Student: The target is a REP-associated tyrosine transposase from the Terrabacteria group, possibly just one domain: MGRKRRNWQPGVAYHVTCRGNQRANLYKDDHDYEVFLQLLNLANEKYPYNLYAFCLMPNHYHLLLSTDDTPLSKVMARINKGFANFFNTRYGVSGHVFEKRFYSSPVTEGYGLAYVSRYIHHNPVTAHLTNDPADYAWSSYPQYLSAEERKRSTCPVKIARVLTAFTGKAAEKRQQYQRFVESTKFGG

The starting design is a 66-residue minibinder: SEAEREKRLLRRIMRRNARLAKKFEREAASYPPGSPEAEALKAKARRSMALMVTAQQKLFDVIDDE

Co-folded model of the target and the binder:
Amino acid sequence: MGRKRRNWQPGVAYHVTCRGNQRANLYKDDHDYEVFLQLLNLANEKYPYNLYAFCLMPNHYHLLLSTDDTPLSKVMARINKGFANFFNTRYGVSGHVFEKRFYSSPVTEGYGLAYVSRYIHHNPVTAHLTNDPADYAWSSYPQYLSAEERKRSTCPVKIARVLTAFTGKAAEKRQQYQRFVESTKFGG
Amino acid sequence: SEAEREKRLLRRIMRRNARLAKKFEREAASYPPGSPEAEALKAKARRSMALMVTAQQKLFDVIDDE
Repeated sequence: MGRKRRNWQPGVAYHVTCRGNQRANLYKDDHDYEVFLQLLNLANEKYPYNLYAFCLMPNHYHLLLSTDDTPLSKVMARINKGFANFFNTRYGVSGHVFEKRFYSSPVTEGYGLAYVSRYIHHNPVTAHLTNDPADYAWSSYPQYLSAEERKRSTCPVKIARVLTAFTGKAAEKRQQYQRFVESTKFGG
Repeated sequence: SEAEREKRLLRRIMRRNARLAKKFEREAASYPPGSPEAEALKAKARRSMALMVTAQQKLFDVIDDE
């Protein structure tokens, strides 16, 4: 036996990614994105977890989350089972919607959370879906920029833990985060 | 049993709302994209889909608690 077991530690933040089977799109229209966000909320009601960031790309998604009481795999299974059943029902198909089990990586506090959340929020720009990450409808990035956007969101995230990497009052931290994400030289 | 009756009800709600969502989507396609008629029907489809998903999640809870 040489396979590494997947581990979960309570309270540790994880970067989770999950991809459509054979690189197929998970979301064929706005309704599919909206249903996935609803399922994030419903899974949170059943198995409470802390959601720090998300980005729903056409054929995969990214989450940054922690859970204190429920194993990460159980939370993810609830989300993915709900979406797969919805997808198969809506499109009259059967089979695997997701490529494999999700990937997860633990994320260090402070700058680790900032870098991973930047990667998540900038992904639509990297993939050429938008020129401005603030314009992408299916990420949590607008919630980091505006308290009003966070209040209006159908899938609110918790921003404070990510923003601990920055200094000052809340508005100053959000401005620093915006400059950090929107820099033209990621990786440098 | 009470659990069996609840599961049957939830499956009925799921099927009904899945059919309604498909019906509203087909009707919306008969109007110009972005027209008020198409957008109203898409909103009805969204509400039906949300109800279907809610019933599905309750069904998972009933099955998991058995």

How does it sit?

Tutor: Its second helix lies across a mostly helical face of the target. In the middle, binder M49, M52 and V53 pack against a patch that includes target L39 and F86. At one end, binder R46 meets target H31 and E34; at the other, binder F60, D61 and D64 gather around target R78. Every structure and effect we discuss is predicted, with no binding measurements behind it.

Student: Binder D61 forms salt bridges with target K46 and R78. Is the binder improved by D61A?

Tutor: It appears not; predicted binding is far worse, and no reliable pose emerges. Alanine can neither pair with those charges nor accept a hydrogen bond, which probably removes an anchor.

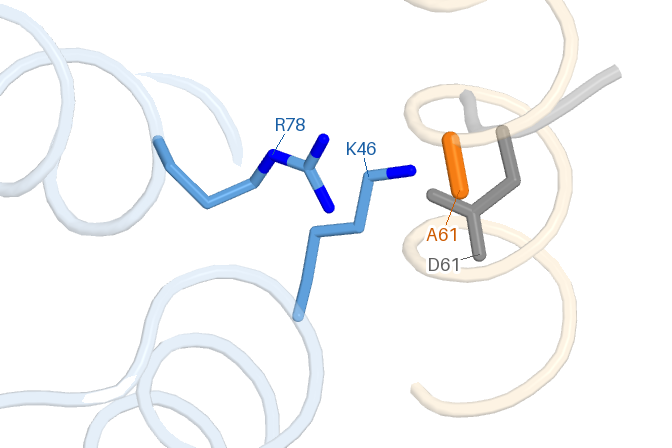
The D61A mutation beside target K46 and R78, with the old side chain gray, the new one orange and target residues blue. Throughout, dashed lines are the polar contacts of just the one model drawn; some don't hold up in repeat predictions, and the text doesn't count them.

Student: Binder K42 grazes target H31, while Q56 packs against target G82 and hydrogen-bonds to its backbone. Would replacing the working design with K42Y/Q56S be an improvement?

Tutor: No, a predicted setback. Y42 finds no steady contact, and S56 bonds to target N85 instead. Binder M14 and E25 pick up packing, but binder R46 loses its salt bridge to target E34. Serine may be too short to reach G82, though either mutation could be responsible.

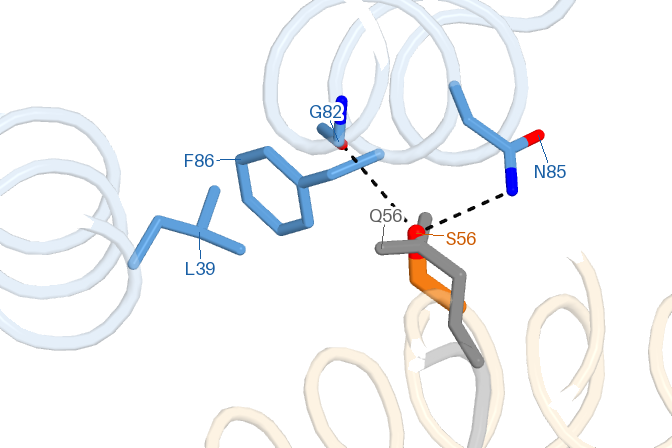
Q56S with target L39, G82, N85 and F86.

Student: E25A/D61L changes two salt-bridging residues: E25 pairs with target R90, and D61 with target K46 and R78. Is this variant a weaker or stronger partner?

Tutor: Much weaker in the prediction, with no dependable pose. The mutations cannot be separated, but the result fits D61A: a nonpolar side chain seems ill suited to those two basic neighbors.

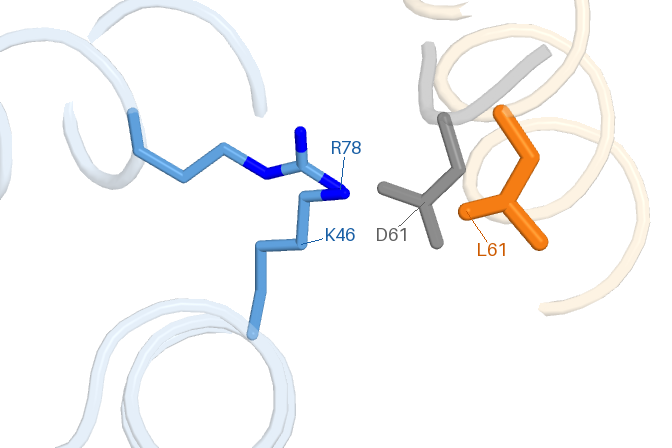
D61L with target K46 and R78.

Student: Binder A45 only brushes target H31. Is A45G worth pursuing?

Tutor: Not for binding, which is predicted to stay about the same. Glycine brushes H31 too, so the methyl group probably contributes little.

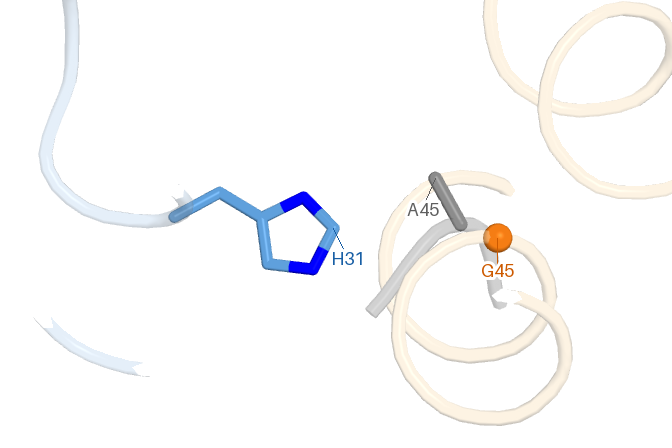
A45G with target H31.

Student: Q56K/D65E alters the glutamine bonded to target G82 and an aspartate at the fringe of target K46. Does it improve the binder?

Tutor: Apparently not; computed binding falls sharply. K56 leaves G82 for target N85 and T89, E65 has no lasting contact, and binder Q57 loses its hydrogen bonds to target R78. Both variants that replace Q56 give up the G82 bond, suggesting it matters, but each carries a second mutation.

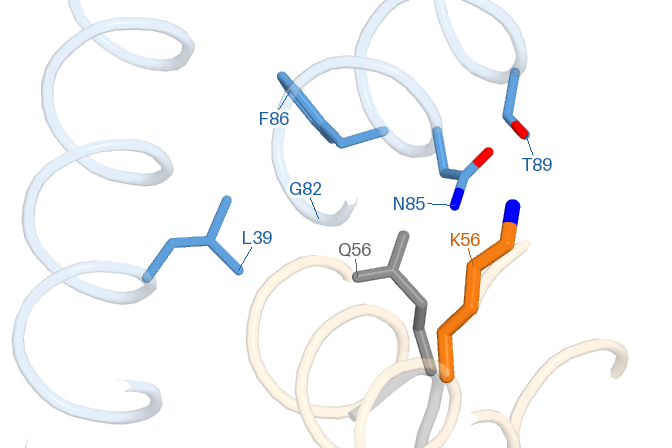
Q56K with target L39, G82, N85, F86 and T89.

Student: Binder E25 pairs with target R90, and binder R46 packs and bonds with target H31 and E34. Would E25Q/R46K make a better working design?

Tutor: No, it is modelled as a step back. Q25 only skims target H31 and R90, while the new lysine keeps just the E34 salt bridge. The cost could come from neutralizing E25, losing arginine's broad, flat tip, or both.

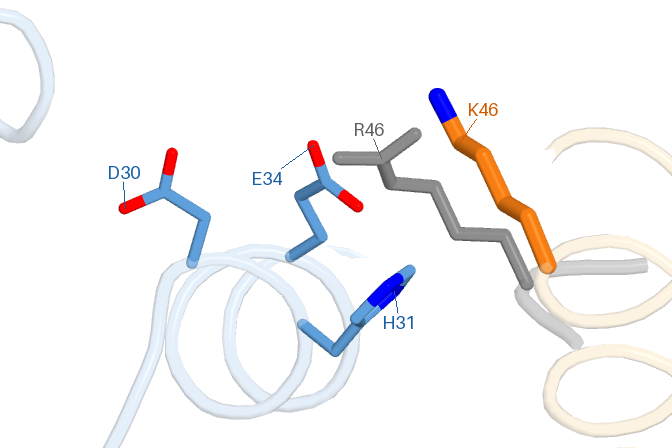
R46K with target D30, H31 and E34.

Student: Binder M52 rests against target F86. Is M52W a weaker or stronger partner?

Tutor: Stronger, the prediction suggests, and it becomes the working design. Tryptophan spreads over target N85, F86 and T89. Its large ring likely buries more of this helix surface, outweighing the contact binder M49 loses with target R90.

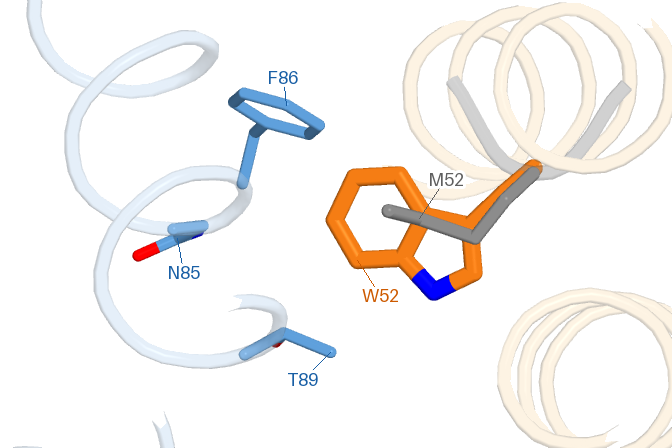
M52W with target N85, F86 and T89.

Student: Binder Q57 packs against target L39 and L42 and hydrogen-bonds to target R78. Is Q57R worth pursuing?

Tutor: No, it is expected to bind far worse. Arginine reaches target E45 for a salt bridge, but puts a positive charge next to R78, and binder D61 loses its pairing with target K46. Repulsion and crowding probably outweigh the new bridge.

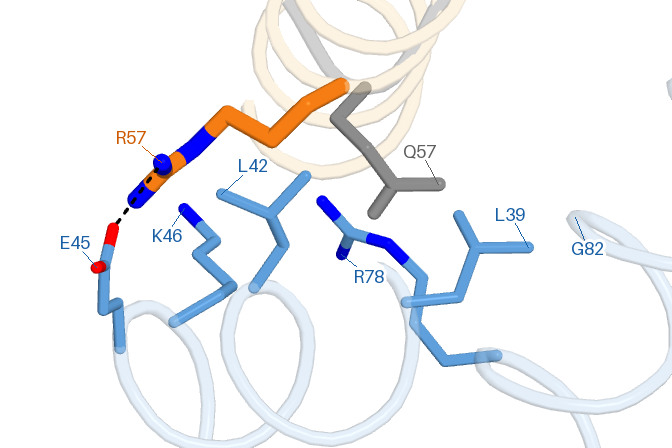
Q57R with target L39, L42, E45, K46, R78 and G82.

Student: Back to D61 and its salt bridges with target K46 and R78. Is the binder improved by D61N?

Tutor: It appears so in the model, and D61N joins M52W in the working design. Asparagine still packs against K46 and hydrogen-bonds to R78, while binder D65 takes over the K46 salt bridge. Given the alanine and leucine variants, this position seems to need a polar group, though not a charge. A few contacts elsewhere disappear, so the gain itself is not fully explained.

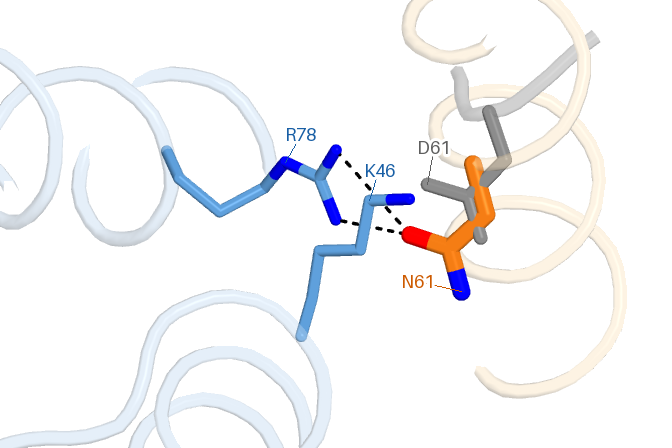
D61N with target K46 and R78.

Student: Binder A50 now lightly touches target Q38, and Q57 still contacts target L39, L42 and R78. Would switching to A50S/Q57S be an advance?

Tutor: Yes, a predicted improvement, and both mutations are carried forward. S50 grazes target H31 and Q38, and S57 keeps only the L42 packing. Binder Q56 stops packing on target G82 but adds a hydrogen bond to target N85. A smaller residue at 57 might let the helix settle more comfortably, which would fit the arginine result, but neither serine can be credited alone.

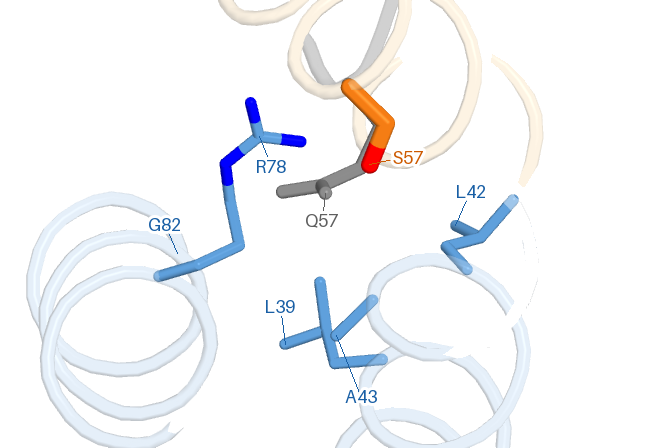
Q57S with target L39, L42, A43, R78 and G82.

Student: Binder F60 lies against target R78 and K81. Is F60S a weaker or stronger partner?

Tutor: Far weaker, as computed. Serine hardly reaches R78. The ring probably supplies important packing along those long side chains, and new polar contacts from binder E25 and S50 do not compensate.

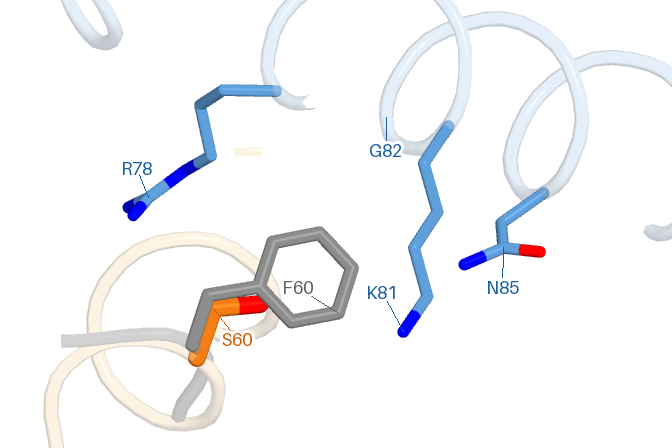
F60S with target R78, K81, G82 and N85.

Student: Binder D64 hydrogen-bonds to target Y47 and forms a salt bridge with target R78. Is D64E worth pursuing?

Tutor: Not for predicted binding, which is essentially unchanged. Glutamate keeps both interactions and adds some packing on Y47, so either acid seems to serve. The working design retains D64.

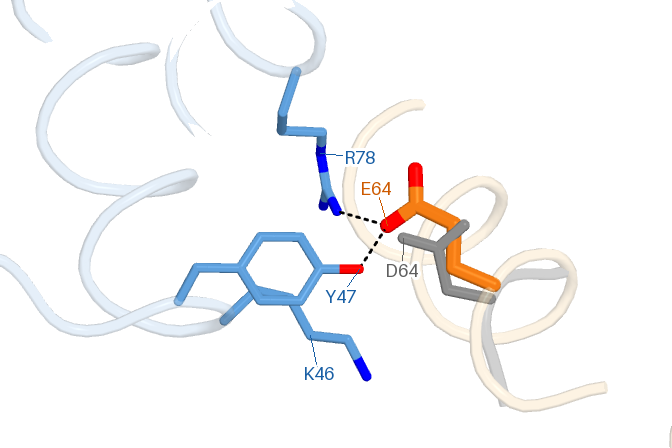
D64E with target K46, Y47 and R78.

Student: A21, in the binder's first helix, has no steady target contact. Does A21S improve things?

Tutor: It appears not; predicted binding barely moves. The added hydroxyl finds no regular partner on the target.

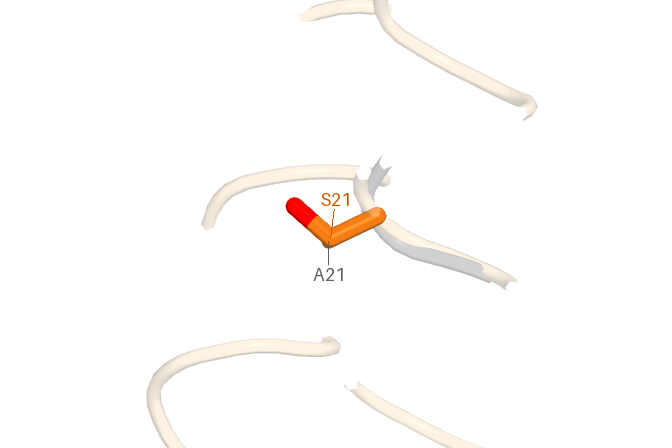
A21S, with no target residue near enough to draw.

Student: Binder E27 also lacks a lasting contact. Would E27R make a better working design?

Tutor: No, the model shows a lateral change. Arginine stays clear of the target too, which likely explains why reversing the charge matters so little.

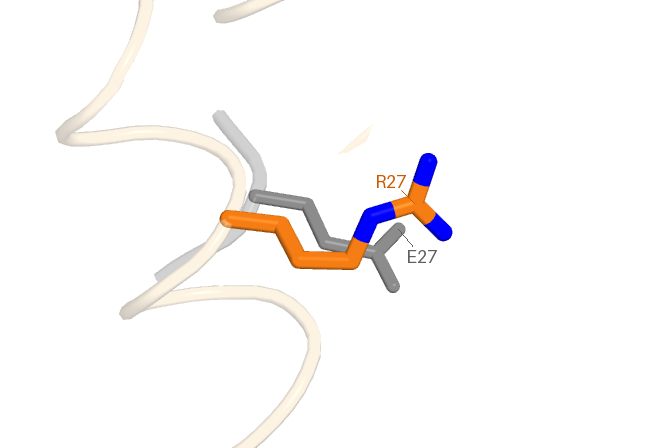
E27R, with no target residue close enough to show.

Student: I63 is on the binding helix but does not consistently touch the target. Is I63E weaker or stronger?

Tutor: Neither, by prediction. Glutamate makes no steady contact either, so this position presumably points away from the interface.

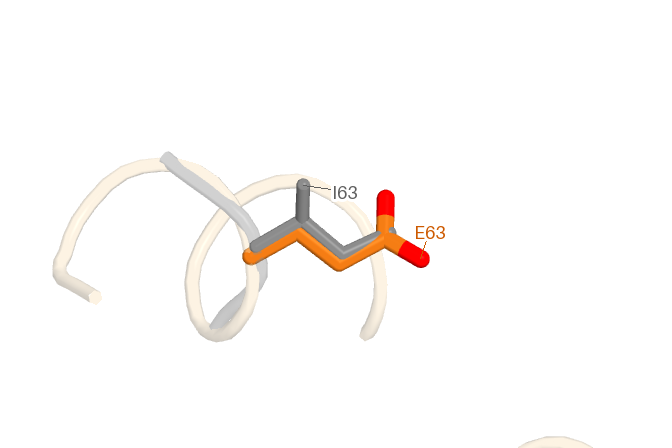
I63E, with no target residue within drawing range.

Student: E2, near the binder's N-terminus, has no regular target partner. Is E2R worth pursuing?

Tutor: Not for binding; the computed result is about the same. Arginine also finds no partner, probably because it is too far away.

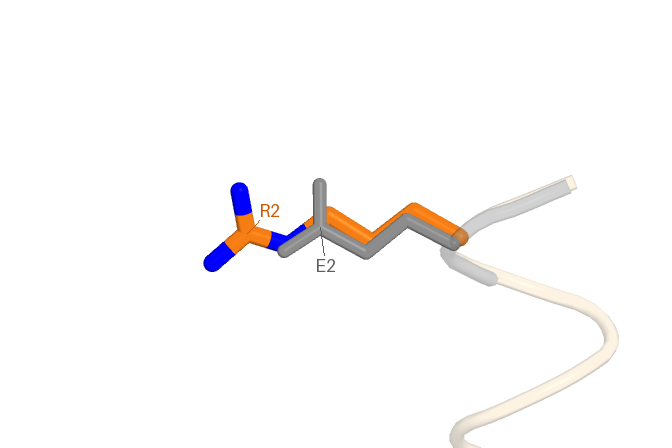
E2R, with no target residue nearby to draw.

Student: Which design comes out best overall?

Tutor: A50S/M52W/Q57S/D61N, with a confidently modelled interface and far better predicted binding than the start: SEAEREKRLLRRIMRRNARLAKKFEREAASYPPGSPEAEALKAKARRSMSLWVTAQSKLFNVIDDE

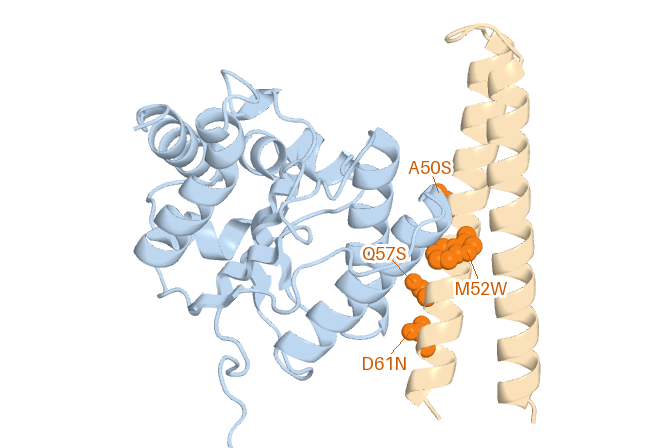
The final complex, with the target pale blue, the binder pale orange and side chains that differ from the start as orange spheres.

Student: So what does this target want from a binder?

Tutor: The predictions favor one helix carrying two aromatic anchors: binder W52 across target N85, F86 and T89, and binder F60 against target R78 and K81. Binder M49 and V53 add hydrophobic packing around target F86 and L39, and binder T54 bonds to target Q38, though none of these three is varied here.

Around target K46, Y47 and R78, they favor polar partners: asparagine at binder position 61, either acid at 64, and D65 for the lysine. On the weaker evidence of paired mutations, they also favor keeping binder R46 and Q56 and using serines at 50 and 57.

They argue against a nonpolar residue at 61, arginine at 57 beside target R78, and shrinking F60 to serine. Mutations at binder positions that make little or no contact, when tried alone, offer no predicted gain.